The binder covers a patch of an ArsR family transcriptional regulator from Haloprofundus where a short loop joins two charged helical stretches and lies beside a pair of strands. It is an antibody Fv, with residues labelled HC for the heavy chain and LC for the light chain and numbered sequentially along each. Residues without these labels belong to the target.

Target sequence: MNGPTATNSPEATELDADEWNELFDALAVDRRRTVLLELVERGAPLSVDALAEAVFERHGPGADAPHAESTAGIECLRIELYHVDLPKLAAADLVAFDEETQRASATERTAASAELLDGLR

Starting design: VH: EVQLVESGGVVVQPGGSLRLSCAASGFTFSSYNMSWVRQAPGKGLEWVSLISDTSSFIYYADSVKGRFTISRDNSKNSLYLQMSSLRAEDTALYYCASVKDSGVGGSGQYMDVWGKGTTVTVSS VL: DIQMTQSPSSLSASVGDRVTITCQASQVIRKMLNWYQQKPGKAPKLLIYDASKLHTGVPSRFSGSGSGTDFTFTISSLQPEDIATYYCQQEYANPFTFGPGTKVDIK

The two are predicted to dock like this:
């Protein structure tokens, strides 16, 4: 089929309680919100490497990272994003994640909700 | 020798349509994202559009959205720009350029190889 | 869209002079900024990517620096072949906008 279905027209159709809980669980973690905001802000699909760098830079140099090893901190984030965060966001229909190319993009649900996501920072 | 050669620029009337082509040689065309950049007479550079290596990502400047369509044929090493609903402000020299990722952990891109351009004139 | 500005719009300098051009983005773009040179009648050519990294084959008299919103491009000793217009371009967010350019002439 042509075109993505990430932004089905019945968004106004309410989610059931389990779906709402899954959405809020996905958004509860600051790292995942940072990923979503980065994808919306950049307006383009991003690699896991690029997303890991964005998450690392939000925390700033020397915040939670070992003094000498920003590269090691970024690699740890890359692993968490690839195996945990991006799959969780994809299950909530907030990103389209291509595991083979290791790239993610915001779905229309996320793009339409960008102002709300800024409020949840 | 790495080379990009644009063609198809002509004089057209407002509201008209035109298709630009860009032929690539000397490199593995299918491994590169590609871009169109234009330059109105006596003016600066304006980014127009980008298409990823597999055509899975396509982006347009707001000024051309809905009127221009970028496409590529990797088996022919060719990039295209289909232009419709042309306006006087679309008058420009149109360049194609290859796009290269700028490094490890970085997310940036830059336009590496440029063609010499093809001129589109939209006569009012 | 991210607006890019450049200063000055034009300049004239003597061979051997140090030339400095600035570029400012309307929002933080980290180090995702490129510098291009366009000689009269020619296609643009990449000089610097990621704010400060020299592209292959670019003479070492060219340099770039900056992060965030403010960026600087420098020619340490201007040569006759450097007559050109210089453009910055942000690579941070679609659409990937160029600055308006700085024309550099030799006195």
């Amino acid at each position: 089929m042509n075109g993505p279905t990430a932004t089905n027209s019945p968004e106004a159709t309410e989610l059931d309680a389990d779906e709402w809980n899954e959405l809020f669980d996905a958004l509860a973690v600051d790292r995942r919100r940072t990923v979503l905001l980065e994808l919306v802000e950049r307006g383009a699909p991003l690699s896991v490497d690029a997303l890991a760098e964005a998450v690392f830079e939000r925390h700033g140099p020397g915040a939670d990272a070992p003094h000498a090893e920003s590269t090691a901190g970024i690699e740890c984030l890359r692993i968490e994003l690839y195996h945990v965060d991006l799959p969780k966001l994809a299950a909530a229909d907030l990103v389209a994640f291509d595991e083979e190319t290791q790239r993610a993009s915001a779905t229309e649900r996320t793009a339409a909700s960008a102002e709300l996501l800024d409020g949840l920072r | 020798e790495v080379q990009l050669v644009e063609s198809g620029g002509v004089v057209v009337q407002p509201g008209g349509s035109l298709r630009l082509s860009c032929a690539a040689s000397g490199f593995t065309f299918s491994s590169y994202n590609m871009s169109w950049v234009r330059q109105a007479p006596g003016k600066g550079l304006e980014w127009v559009s980008l298409i990823s290596d597999t055509s899975s990502f396509i982006y347009y400047a707001d000024s051309v959205k809905g009127r221009f369509t970028i496409s590529r044929d990797n088996s022919k090493n060719s990039l295209y720009l289909q232009m419709s609903s042309l306006r006087a402000e679309d008058t420009a020299l149109y360049y194609c350029a290859s796009v290269k990722d700028s490094g490890v952990g970085g997310s940036g891109q830059y336009m590496d190889v440029w063609g010499k351009g093809t001129t589109v004139t939209v006569s009012s | 869209d991210i607006q890019m500005t450049q200063s000055p719009s034009s300049l004239s300098a003597s061979v051997g002079d140090r030339v400095t051009i600035t570029c400012q983005a309307s929002q933080v773009i980290r180090k995702m900024l490129n510098w291009y040179q366009q000689k009269p009648g020619k296609a643009p050519k990449l000089l610097i990517y990621d704010a400060s990294k020299l592209h292959t084959g670019v003479p070492s008299r060219f340099s770039g620096s900056g992060s965030g919103t403010d960026f600087t491009f420098t020619i340490s000793s201007l040569q006759p072949e450097d007559i050109a217009t210089y453009y910055c371009q942000q690579e941070y967010a679609n659409p990937f906008t160029f600055g308006p350019g700085t024309k550099v002439d030799i006195k």

All structures and outcomes here come from computation, and none was measured in the laboratory. Each round is compared with the reference, the best design up to that point.

Round 1 combines G to S at HC position 105 with A to P at LC position 93, and the pair is predicted to be harmful. In the reference, HC G105 grazes target D49 and A50, while LC A93 rests against R42. The variant cannot be placed reliably on the target, and neither swap can be blamed alone.

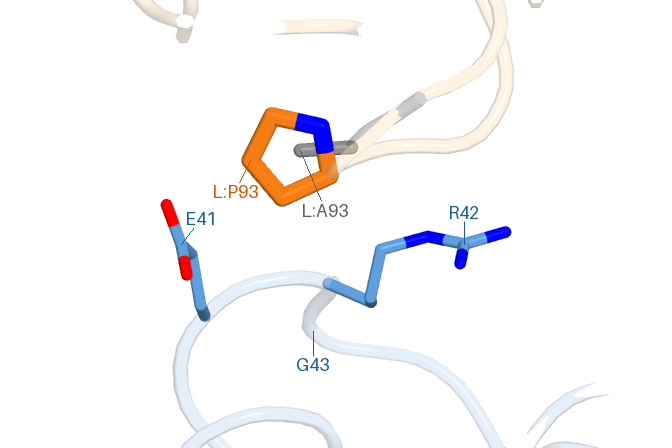
A to P at LC position 93, overlaid on the reference pose near target E41, R42 and G43, with the old side chain gray, the new one orange and target residues blue. Dashes in these pictures mark polar contacts in a single prediction; only those that persist from model to model count as bonds in the text.

In round 2, R to S at LC position 30 is predicted to be harmful. The arginine forms salt bridges with target E38 and E57, despite lying near the positive R42. With serine the pose becomes uncertain, plausibly because a short, neutral side chain cannot pair with those acids.

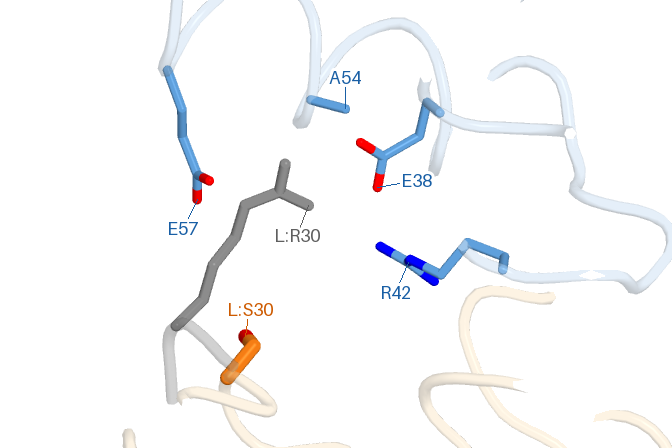
R to S at LC position 30, with target E38, R42 and E57.

Round 3 swaps F to I at HC position 57, a change predicted to be harmful. The phenylalanine lies against target P45 and R103, whereas the isoleucine variant yields no dependable complex. A flat ring probably covers these residues better than a smaller, branched side chain.

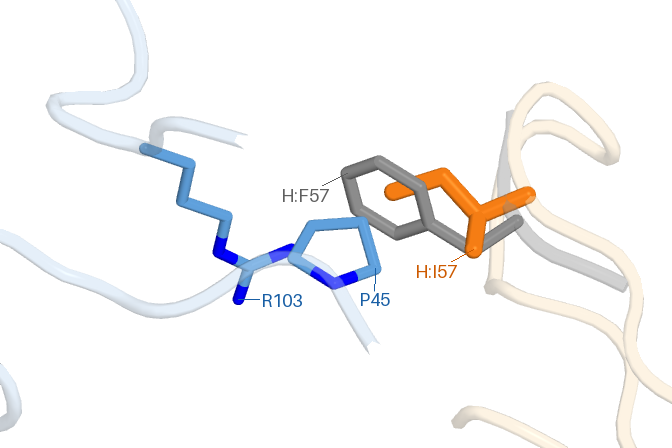
F to I at HC position 57, overlaid on the reference pose beside target P45 and R103.

R to N at LC position 30, in round 4, is predicted to be harmful. Asparagine can donate hydrogen bonds but has neither the charge nor the reach that arginine brings to target E38 and E57. As with serine, the binder's placement is unresolved.

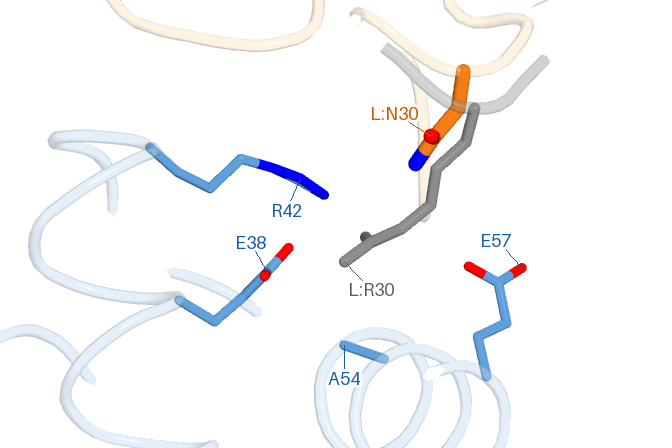
R to N at LC position 30, with target E38, R42 and E57.

Round 5 makes the swap N to R at LC position 94, with a harmful predicted effect. LC N94 touches target G43 and shares a main-chain hydrogen bond with R42. The variant has no trustworthy pose, perhaps because a long, positive side chain fits poorly so near the target's own arginine.

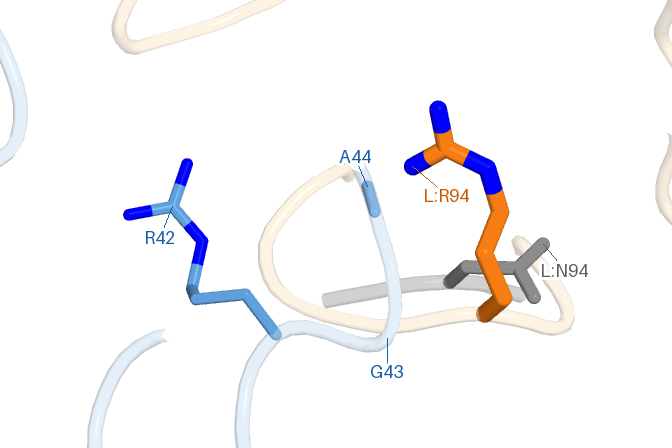
N to R at LC position 94, with target R42, G43 and A44.

In round 6, G to P at HC position 105 is predicted to be harmful. The glycine's faint contact with target D49 and A50 does little to explain why the variant fails to settle on the target. Proline may restrict a backbone shape that the third HC loop needs.

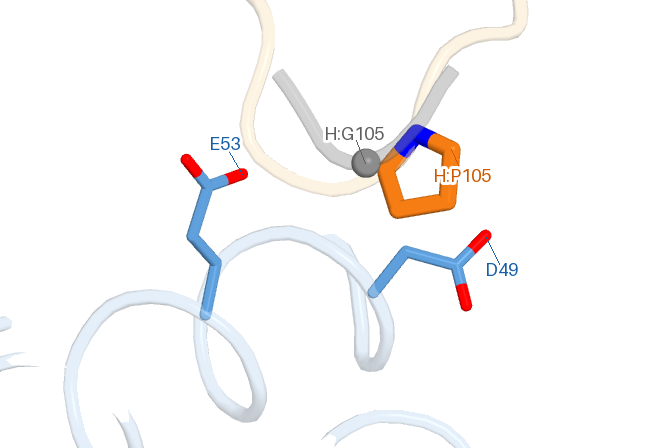
G to P at HC position 105, with target D49 and E53.

Round 7, Y to H at LC position 92, is predicted to be harmful. The tyrosine lies along target E41 and R42, with a hydrogen bond to E41 and a backbone hydrogen bond to R42. Histidine leaves the complex poorly defined, and its smaller ring may not span the same surface.

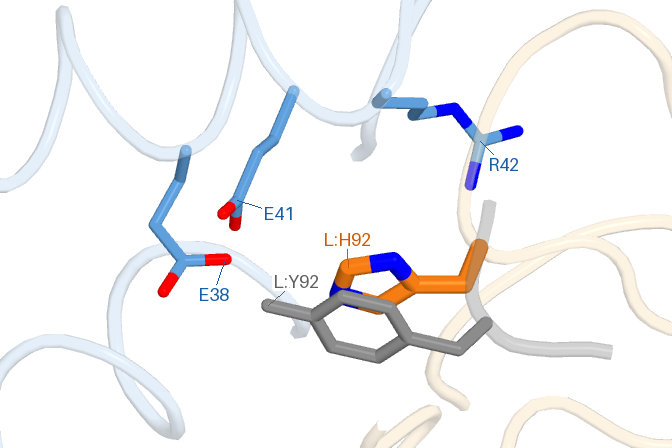
Y to H at LC position 92, with target E38, E41 and R42.

Round 8 swaps N to L at HC position 33, which is predicted to be very helpful. The asparagine has no consistent partner on the target, but leucine settles against R103. Elsewhere, HC L50 now meets target P45, and HC D53 touches T101 and forms a salt bridge with R103. Leucine may support the hydrocarbon stem of R103 and help seat the neighbouring loop. This variant becomes the reference.

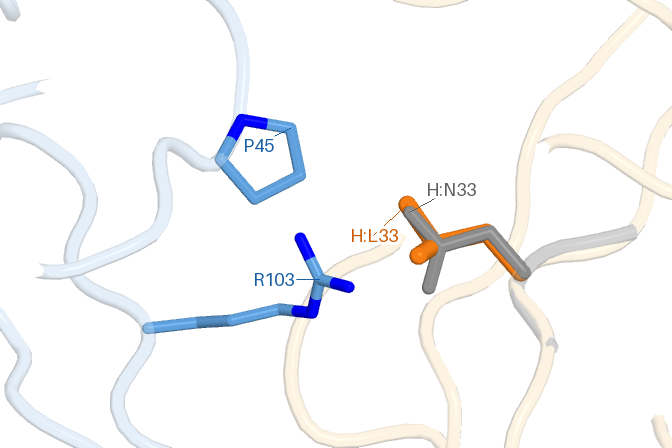
N to L at HC position 33, with the earlier binder overlaid on the new pose beside target P45 and R103.

Round 9 pairs F to Q at HC position 57 with Q to N at LC position 27, and the result is predicted to be very harmful. In the current reference, HC F57 covers target P45, A96, D98, R103, A104 and S105. Glutamine keeps only P45 and S105, adding a hydrogen bond to the A106 backbone. LC position 27 has no stable contact before or after, so the lost ring is the likelier cause, though the swaps are not separated.

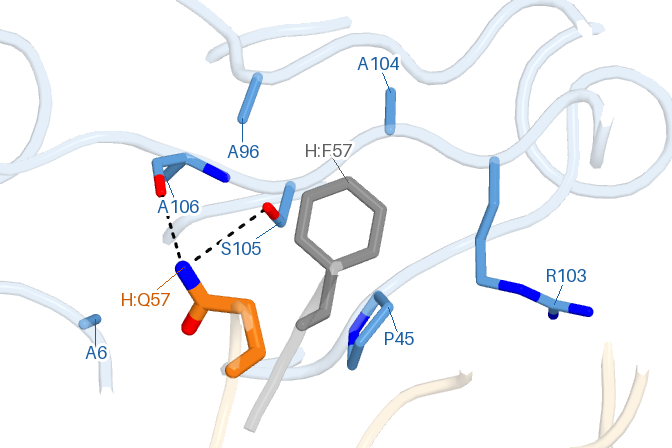
F to Q at HC position 57, with target residues including P45, A96, R103, S105 and A106.

In round 10, T to N at HC position 54 is predicted to be harmless, with no clear gain. Both side chains hydrogen bond to target D98 and touch T101. HC S107 loses contact with A50 at no evident cost, and the reference stands.

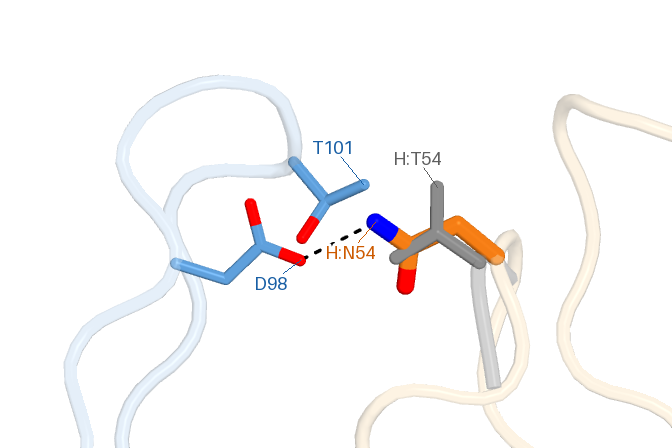
T to N at HC position 54, with target D98 and T101.

T to H at HC position 54, in round 11, is predicted to be neutral. Histidine gives up the hydrogen bond to target D98 and leans on E100 as well as T101. That bond appears dispensable or offset by the new contact, and the reference keeps threonine.

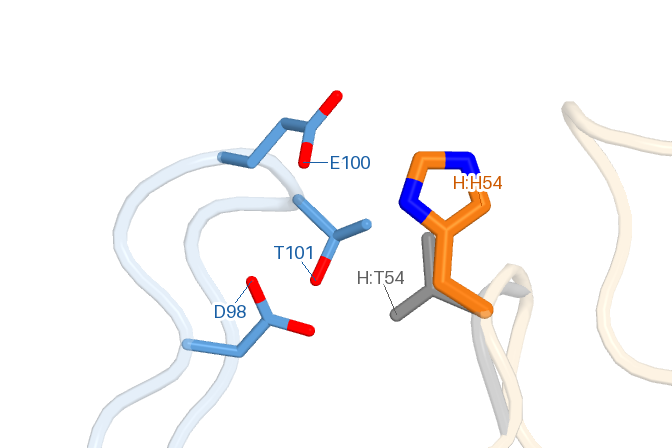
T to H at HC position 54, with target D98, E100 and T101.

Round 12 swaps L to Y at HC position 33, which is predicted to be very harmful. Leucine sits against target R103, while the tyrosine variant has no reliable placement. The large, rigid ring may crowd this part of the interface.

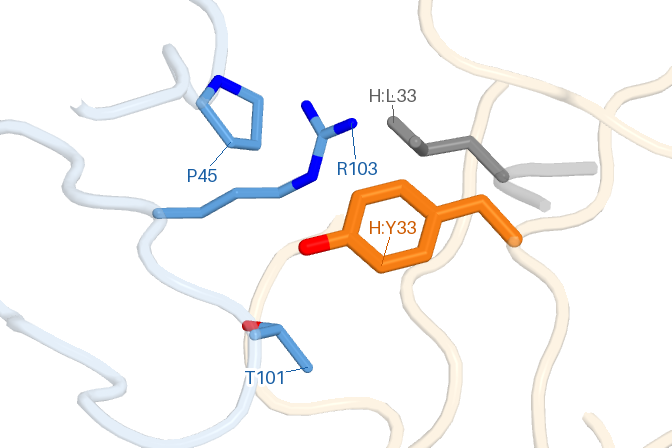
L to Y at HC position 33, with target P45, T101 and R103.

In round 13, R to T at LC position 30 is predicted to be harmful. Threonine makes no lasting contact with the target, and HC S107 again parts from A50. Losing the salt bridge to E38 seems to outweigh any relief from repulsion by R42, in keeping with the serine and asparagine variants.

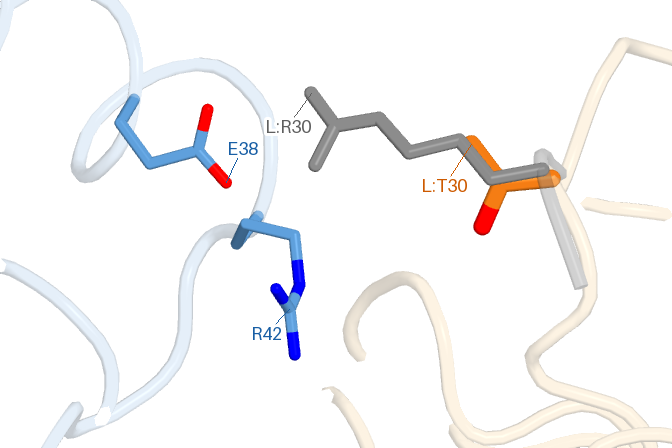
R to T at LC position 30, with target E38 and R42.

Round 14, E to G at LC position 91, is predicted to be helpful. Both residues only skim target R42, so the contacts do not explain the gain. Removing a charged side chain might ease the fit within the antibody itself. The swap is carried forward.

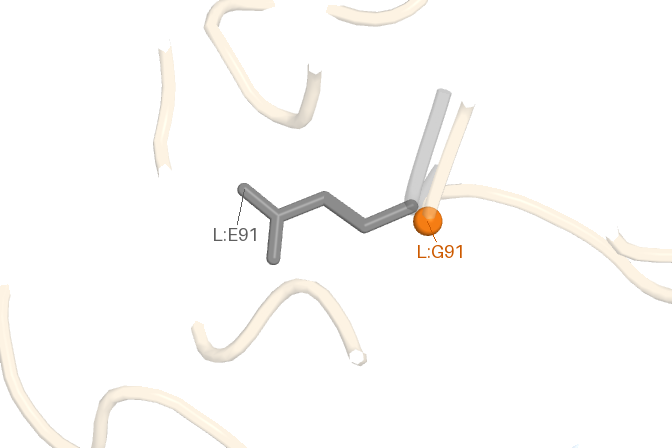
E to G at LC position 91, with no target residue near enough to be drawn.

Round 15 combines D to E at HC position 53 with Q to F at HC position 109, and together they are predicted to be helpful. The longer HC E53 retains the T101 contact and the R103 salt bridge, and now also lies against R103. Where HC Q109 only brushes target A44 and P45, phenylalanine presses on both and on L46, a nonpolar stretch suited to an aromatic ring. HC T54 loses its contact with T101. Either swap could account for the gain, and both enter the reference.

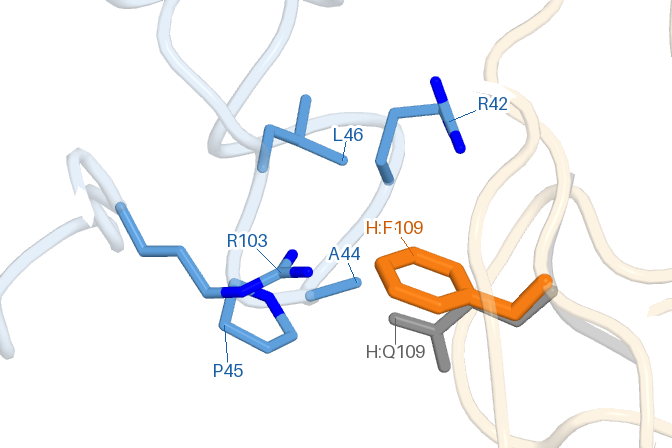
Q to F at HC position 109, with target residues including A44, P45 and L46.

In round 16, L to N at HC position 33 is predicted to be harmless, leaving the design about level. Asparagine keeps only a trace of leucine's contact with target R103. Since this reverses round 8, the value of leucine evidently depends on its surroundings, and the swaps adopted since may now hold the interface without it. The reference retains leucine.

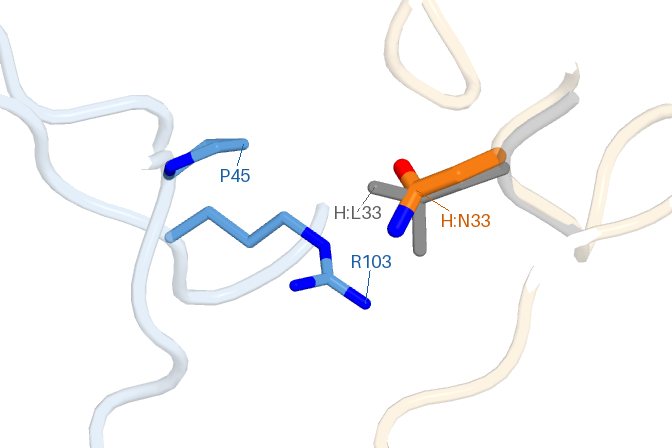
L to N at HC position 33, with target P45 and R103.

Round 17 joins E to S at HC position 53 with Y to W at LC position 92, a combination predicted to be harmful. Serine loses the salt bridge and packing with target R103 and scarcely reaches T101. Tryptophan stays against E41 and R42 and keeps the backbone hydrogen bond, but loses the hydrogen bond to E41. HC L33 also leaves R103, LC N94 loses a hydrogen bond to the G43 backbone, and LC R30 is no longer close to R42. Both swaps remove polar contacts, so either may contribute.

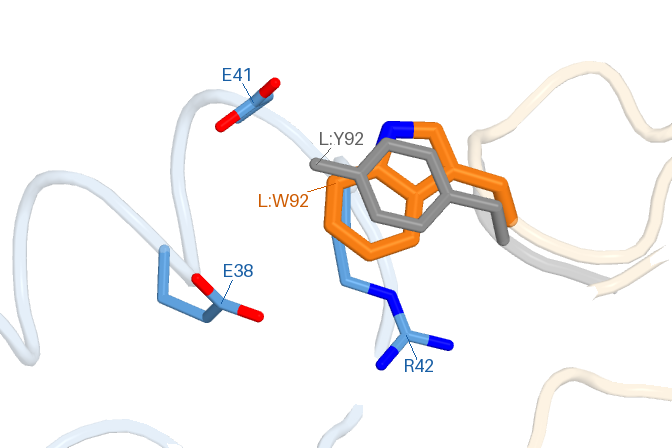
Y to W at LC position 92, with target E38, E41 and R42.

The best design overall is that of round 15, carrying HC L33, HC E53, HC F109 and LC G91. It is predicted to be far better than the start, and its interface is modelled with confidence.

Final design: VH: EVQLVESGGVVVQPGGSLRLSCAASGFTFSSYLMSWVRQAPGKGLEWVSLISETSSFIYYADSVKGRFTISRDNSKNSLYLQMSSLRAEDTALYYCASVKDSGVGGSGFYMDVWGKGTTVTVSS VL: DIQMTQSPSSLSASVGDRVTITCQASQVIRKMLNWYQQKPGKAPKLLIYDASKLHTGVPSRFSGSGSGTDFTFTISSLQPEDIATYYCQQGYANPFTFGPGTKVDIK

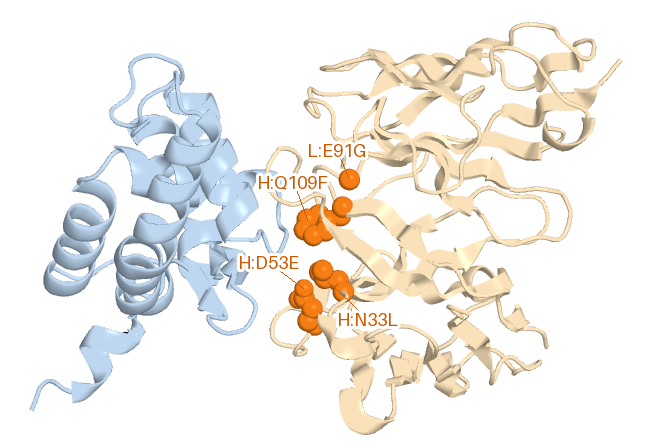
The whole final complex, with the target pale blue, the binder pale orange and side chains that differ from the start as orange spheres.

The predictions favor a binder that pairs the target's charges and covers the nonpolar loop between them. Around target R103, they favor an acid at HC position 53, joined in the final model by HC D101, and a phenylalanine at HC position 57 spanning P45 and the strands. Leucine at HC position 33 helps greatly in the starting design but matters little in the final one. Phenylalanine at HC position 109 suits A44 to L46, although its benefit is seen only together with HC E53. Along the helix, the preferred residues are LC R30 for target E38 and LC Y92 for E41 and R42, with LC N94 against the adjoining backbone and glycine at LC position 91.

HC position 54 tolerates threonine, asparagine or histidine. The changes to avoid, by prediction, are short neutral residues at LC position 30, loss of the ring at HC position 57, tyrosine at HC position 33, proline at HC position 105, histidine at LC position 92 and arginine at LC position 94.